# Editing a nanobody against a DUF4911 protein

Target sequence: MINITGEIYVKINPQNIDILTKFIEAYDNLGIVSTVDRSCGLVVIRGTVDTYPELMDILKNLPFEVEFQ

Starting nanobody: QVQLVESGGGLVQAGDSLTLSCAASGRTSSLYSMGWFRQHPGKEREFVASILKLLDFTYYADSVKGRFTISRDDVKNMVYLQMNSLKPEDTAVYYCAALDKRFFPVKEEKYDYWGQGTQVTVSS

The target was a DUF4911 domain-containing protein from Syntrophomonadaceae, possibly just one domain of it. The site combined helical residues (Ile19, Lys22, Phe23, Ala26, Glu54, Asp57, Ile58) with loop residues (Tyr27, Leu30, Asn61, Leu62, Pro63, Phe64).

All structures and binding outcomes here were computed, not measured. Each candidate was built from and compared with the parent, the best design up to that point, beginning with a nanobody that could not be reliably placed on the target. Numbering runs sequentially along each chain, and edits always refer to the nanobody.

## Candidate 1: F103I

Against the starting parent, F103I likely won on binding. The model now settled on a pose, with Ile103 in CDR3 resting against the target's Asp57, Ile58 and Asn61. A compact branched side chain may have fitted where a phenyl ring did not. The edit was kept.

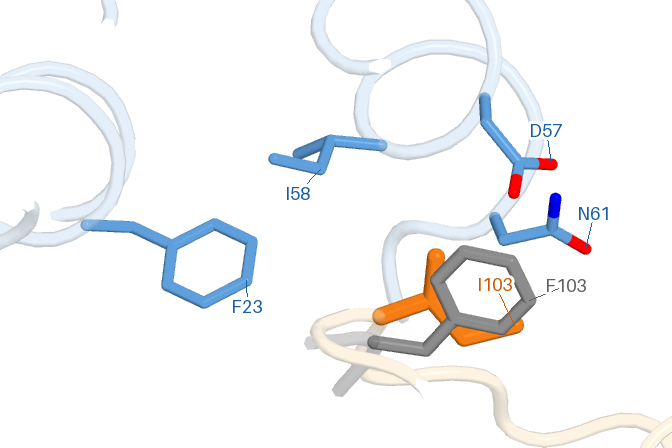
F103I beside target Phe23, Asp57, Ile58 and Asn61, with the old side chain gray, the new one orange and target residues blue. The close-ups each come from a single predicted structure, whose polar contacts are dashed; some don't hold up in repeat predictions, and the text doesn't count them.

## Candidate 2: L52P and Y59M

This CDR2 variant was predicted to bind less strongly than the parent and had no reliable pose. Leu52 had touched the target's Phe23, while Tyr59 had leaned on target Pro63 and hydrogen-bonded to its backbone. Methionine cannot replace that hydroxyl, and proline constrains the backbone, so either could have hurt.

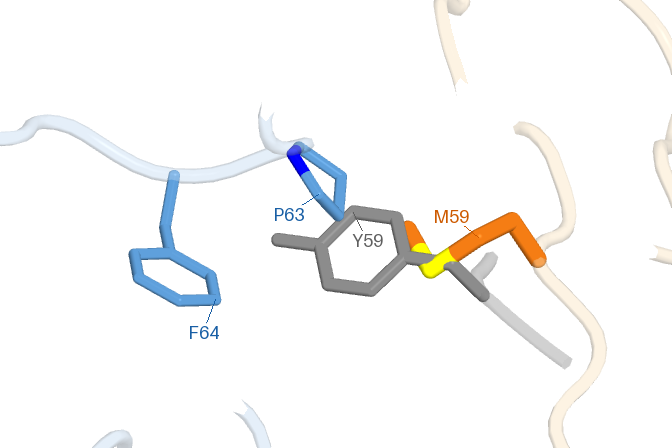
Y59M near target Pro63 and Phe64.

## Candidate 3: R102W and K110L

With these CDR3 edits, predicted binding held steady. Trp102 kept arginine's contact with target Tyr27 but traded the Glu54 salt bridge for contact with Phe23 and Ala26 and a hydrogen bond to Phe23's backbone. Leu110 still touched target Asn61, but both it and the nanobody's Phe104 lost hydrogen bonds there. Nanobody Tyr32 gained one to target Tyr27. Gains and losses may have cancelled, and the parent stayed.

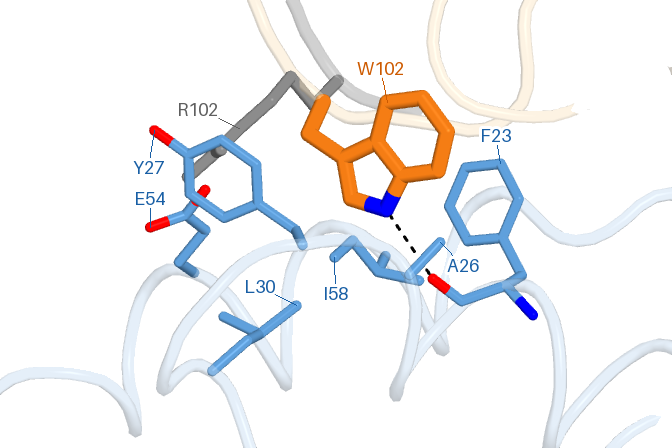
R102W among target Phe23, Ala26, Tyr27, Leu30, Glu54 and Ile58.

## Candidate 4: L52M and F57Y

This CDR2 pair likely beat the parent on binding. Met52 kept leucine's contact with target Phe23 and also reached Tyr27, while Tyr57 retained target Ile19 and added Phe23. Fuller coverage of this hydrophobic patch plausibly helped, though the edits' shares could not be separated. Both were carried forward.

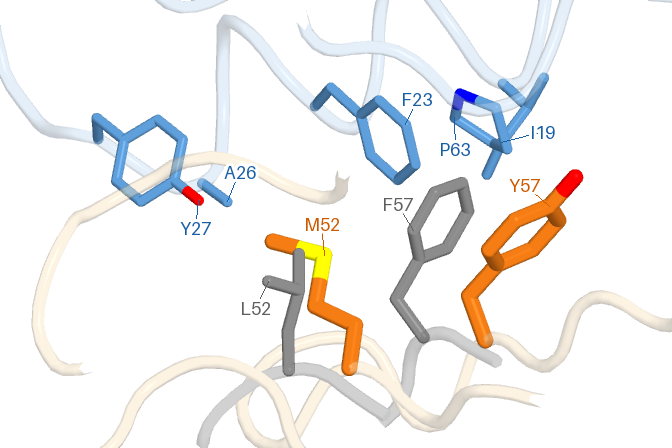
F57Y and L52M with target Ile19, Phe23, Ala26, Tyr27 and Pro63.

## Candidate 5: L54R

The L54R variant was expected to bind about as strongly as the parent. Leu54 in CDR2 had only grazed target Ala26, whereas arginine lay against Tyr27. The new contact brought no clear benefit, suggesting a peripheral position, and leucine stayed.

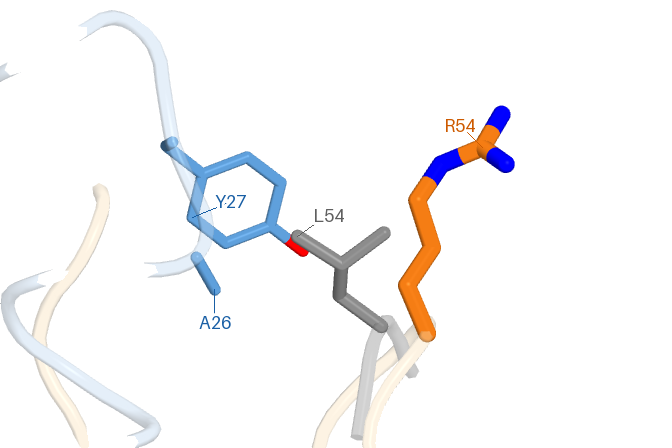
L54R near target Ala26 and Tyr27.

## Candidate 6: Y59F and V106S

Here, predicted binding deteriorated. Phe59 still touched target Pro63 and added Phe64, but without a hydroxyl it lost the backbone hydrogen bond. Ser106 in CDR3 also stayed against Pro63, though with less nonpolar surface than valine. Either loss could explain the result.

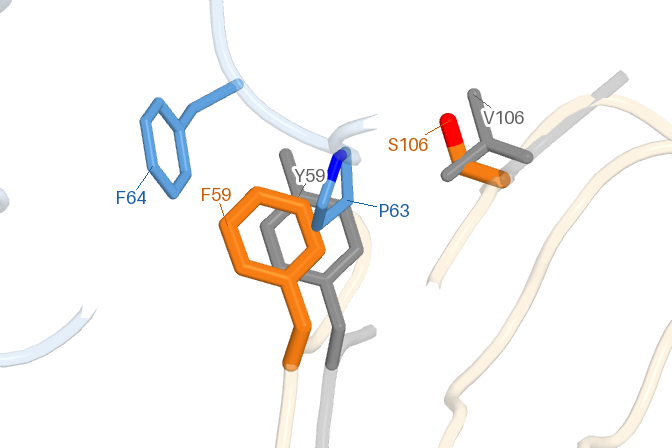
Y59F and V106S beside target Pro63 and Phe64.

## Candidate 7: Y59F and I103T

Against the parent, this pair likely lost on binding, and the pose became uncertain. The hydroxyl that had bonded to target Pro63 was again missing. Threonine also put a smaller, more polar group where Ile103 had met target Asp57, Ile58 and Asn61, which may have compounded the damage.

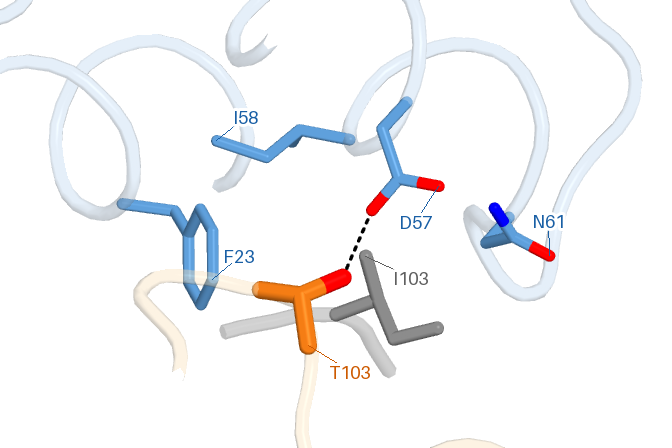
I103T with target Phe23, Asp57, Ile58 and Asn61.

## Candidate 8: L55I and R102Y

This variant was modelled as binding more strongly than the parent. Tyr102 gave up the salt bridge to target Glu54, kept Tyr27, added Phe23 and Ile58, and hydrogen-bonded to Phe23's backbone. In CDR2, Ile55 held target Lys22 and Phe23 but left Ala26.

Elsewhere, nanobody Tyr57 reached target Pro63, while Met52 and Lys110 slipped off target Tyr27 and Asn61, respectively. A ring with a polar tip seemed well suited to position 102, although neither edit was tried alone. Both were kept.

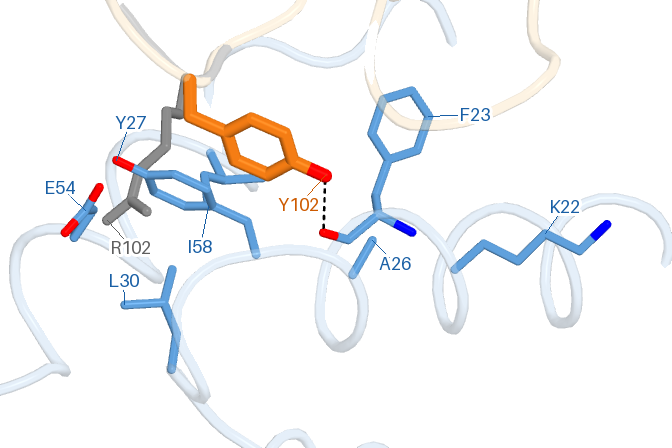
R102Y among target Lys22, Phe23, Ala26, Tyr27, Leu30, Glu54 and Ile58.

## Candidate 9: S33T and Y102R

Predicted binding deteriorated sharply with this pair. Arginine regained the salt bridge to target Glu54 but surrendered Phe23, Ile58 and the backbone hydrogen bond. Position 33 in CDR1 made no lasting target contact with either side chain. That pointed toward the loss of tyrosine, though an indirect effect of Thr33 remained possible.

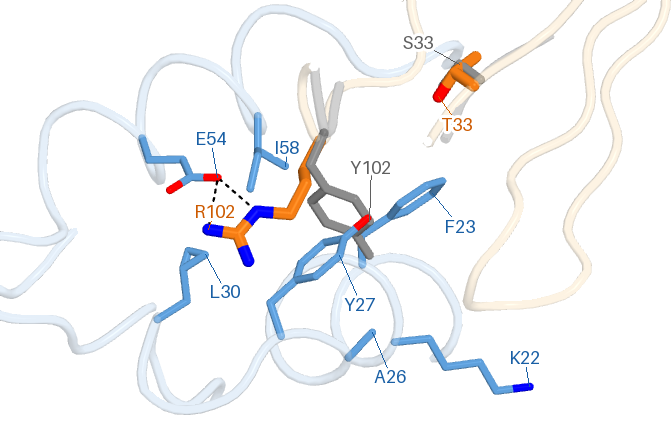
Y102R and S33T, shown with target Lys22, Phe23, Ala26, Tyr27, Leu30, Glu54 and Ile58.

## Candidate 10: Y32D

Y32D likely lost to the parent on binding. Tyr32 in CDR1 had rested against the target's Tyr27, which the short, charged aspartate hardly reached. Nanobody Leu54 gained target Ala26, but Tyr57 came off target Pro63. This single edit suggested that the ring at position 32 was useful.

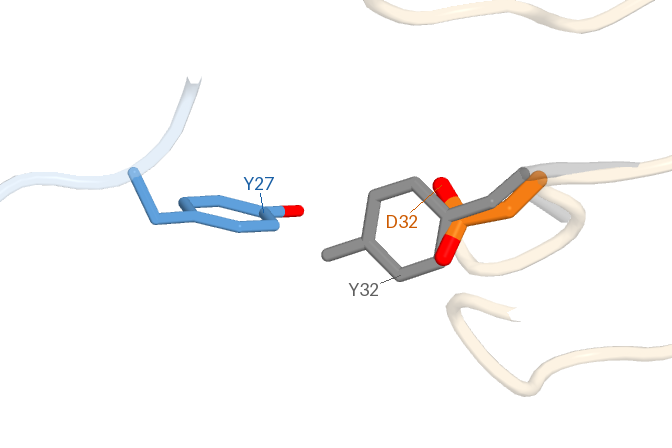
Y32D next to target Tyr27.

## Candidate 11: M52Y and E108A

The variant was predicted to bind less strongly than the parent. Tyr52 touched target Phe23 as methionine had, and position 108 in CDR3 had no persistent target contact before or after. Nearby residues picked up contacts with target Ile19, Ala26 and Leu30. However, nanobody Lys101 lost its salt bridge to target Asp57, and Tyr102 its backbone hydrogen bond. Perhaps the bulkier ring had nudged the interface out of alignment.

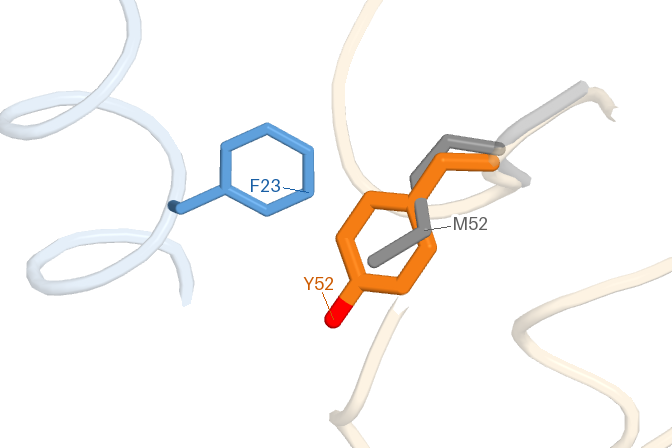
M52Y beside target Phe23.

## Candidate 12: Y102F and F104Y

Expected binding fell steeply. Phe102 kept target Phe23 and Tyr27 but lost Ile58 and the backbone hydrogen bond, and nanobody Leu54 lost a contact with Tyr27. Tyr104, like phenylalanine, touched target Phe23 and Pro63 and made a backbone-to-backbone bond with Asn61. The missing hydroxyl at 102 was the more visible suspect, but the added one at 104 was not cleared.

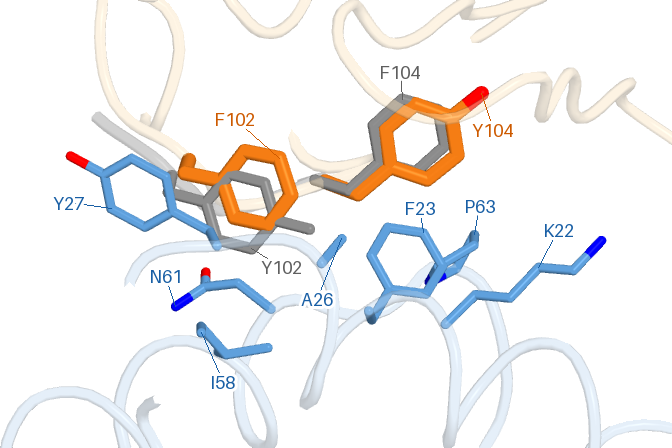
Y102F and F104Y with target Lys22, Phe23, Ala26, Tyr27, Ile58, Asn61 and Pro63.

## Candidate 13: P105F

Against the parent, P105F likely lost on binding by a wide margin, leaving no dependable pose. Pro105 had only brushed target Asn61, so direct contacts did not explain the drop. Proline may have held CDR3 in shape, or the larger ring may have lacked room.

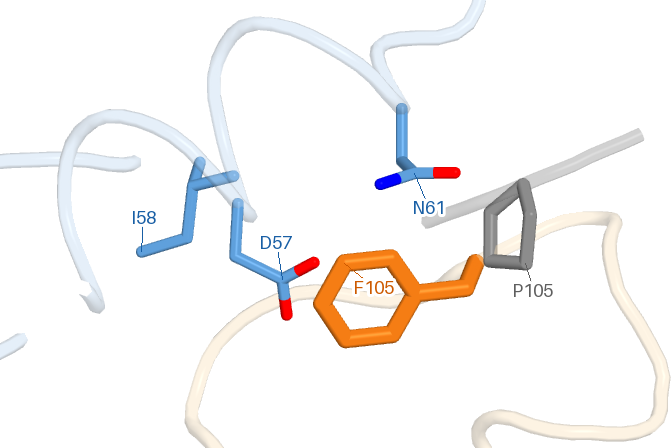
P105F near target Asp57, Ile58 and Asn61.

## Candidate 14: I55A and F104P

This variant was modelled as binding far less strongly than the parent and could not be placed reliably. Alanine removed most of the side chain that had met target Lys22 and Phe23. Proline removed the ring that had touched target Phe23 and Pro63 and, lacking an amide hydrogen, may have disrupted the backbone bond to Asn61.

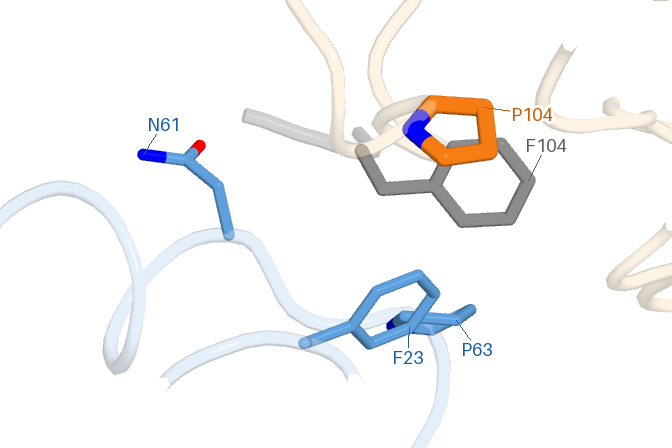
F104P with target Phe23, Asn61 and Pro63.

## Candidate 15: Y57K and I103F

Predicted binding deteriorated severely, and no clear pose emerged. Lysine brought a charge to where Tyr57 had covered the target's nonpolar Ile19, Phe23 and Pro63. Position 103, which had met target Asp57, Ile58 and Asn61, reverted to the phenylalanine of the unplaced starting design. Both edits were plausible causes.

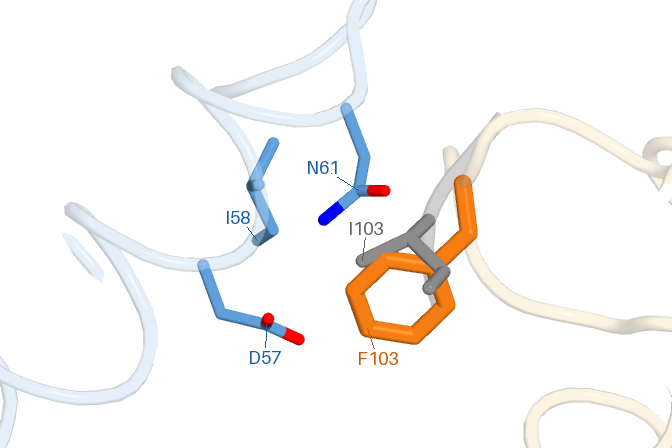
I103F beside target Asp57, Ile58 and Asn61.

## Candidate 16: Y57L and P105Y

This pair likely lost heavily to the parent on binding, with an unresolved pose. Leucine was hydrophobic but perhaps too short to span target Ile19, Phe23 and Pro63 as Tyr57 had. Since another aromatic at 105 had been damaging by itself, leucine's role remained uncertain.

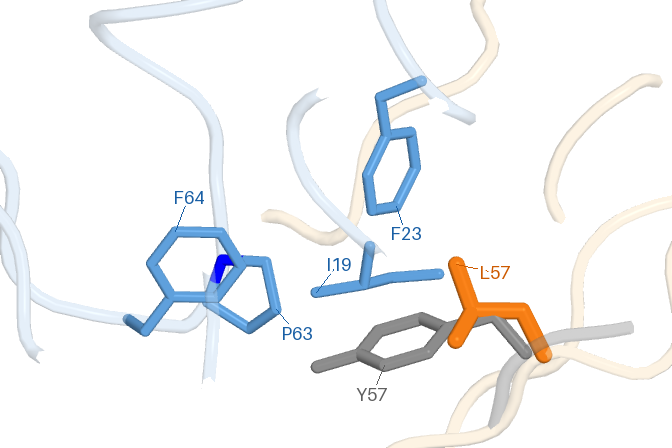
Y57L, with the variant laid onto the parent's pose, near target Ile19, Phe23, Pro63 and Phe64.

## Candidate 17: L54Y and Y59N

The variant was expected to bind much less strongly than the parent, and the model found no firm placement. Tyrosine added bulk where Leu54 had touched target Tyr27. Asparagine can hydrogen-bond, but probably lacked Tyr59's reach to target Pro63. Every replacement of Tyr59 had fared worse, though always alongside another edit.

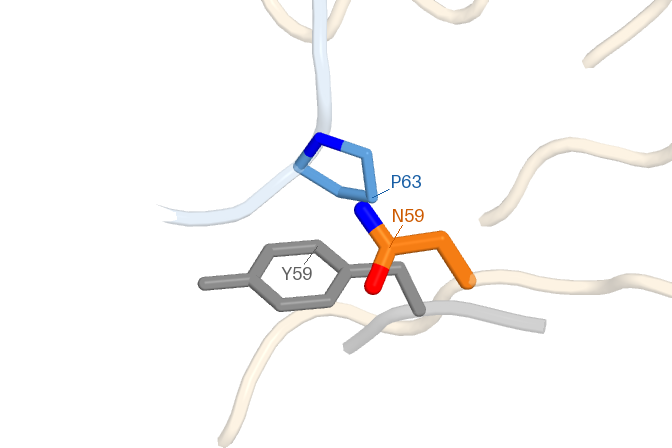
Y59N beside target Pro63.

## Candidate 18: L54V and Y57W

Predicted binding improved. Trp57 kept target Ile19, Phe23 and Pro63 and extended to Leu62 and Phe64, while the smaller Val54 left target Tyr27 and just skimmed Ala26. Nanobody Tyr32 and Lys110 gained hydrogen bonds to target Tyr27 and Asn61, respectively, although Phe104 lost target Phe23. Tryptophan's broader ring offered a plausible explanation, but valine could have contributed. Both were kept.

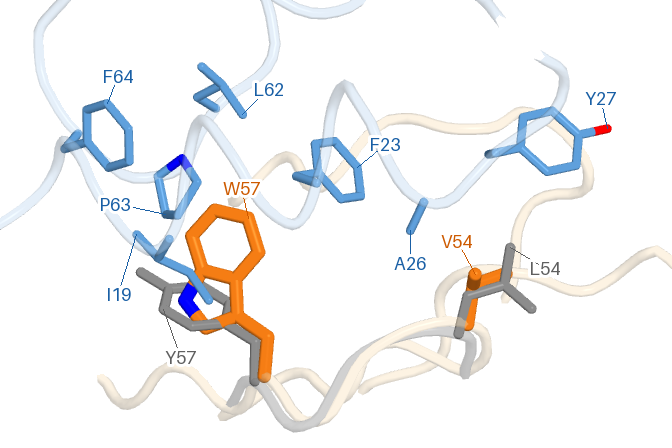
Y57W and L54V with target Ile19, Phe23, Ala26, Tyr27, Leu62, Pro63 and Phe64.

## What this target wants

Candidate 18 was the best design overall, with a confidently modelled interface and far better predicted binding than the start. It carried L52M, L54V, L55I, F57W, R102Y and F103I.

Final nanobody: QVQLVESGGGLVQAGDSLTLSCAASGRTSSLYSMGWFRQHPGKEREFVASIMKVIDWTYYADSVKGRFTISRDDVKNMVYLQMNSLKPEDTAVYYCAALDKYIFPVKEEKYDYWGQGTQVTVSS

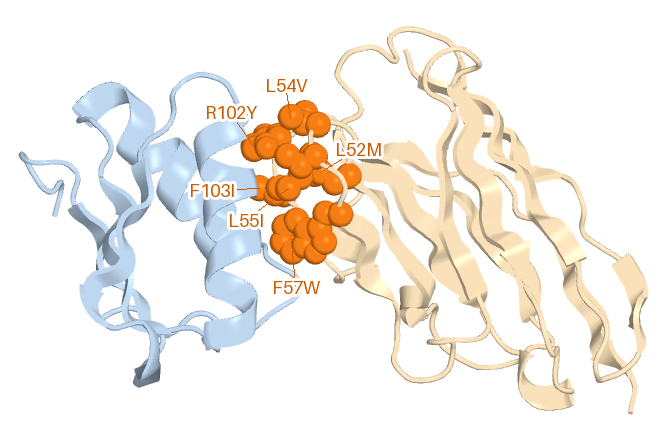
The final complex, with the target pale blue, the nanobody pale orange and side chains that differ from the start as orange spheres.

The predictions favored hydrophobic coverage of the target's Phe23 and its neighbors. In CDR2, that meant methionine at 52, isoleucine at 55 and a broad aromatic at 57 stretching from target Ile19 to Phe64. In CDR3, it meant a compact isoleucine at 103 against target Ile58, with Phe104 and Val106 against target Pro63.

They also favored tyrosines that both made nonpolar contact and hydrogen-bonded: nanobody Tyr32 to target Tyr27, Tyr59 to the backbone of Pro63, and Tyr102 to the backbone of Phe23. Nanobody Lys101 paired with target Asp57, while Lys110 and the Phe104 backbone held target Asn61.

The edits to avoid, on these predictions, were aspartate at 32, phenylalanine at 103 and an aromatic in place of Pro105. With less certainty, because the evidence came from paired edits, the predictions also argued against removing the hydroxyl at 59 or 102, putting a smaller or charged residue at 57, introducing proline at 52 or 104, or trading Tyr102 for a salt bridge to target Glu54.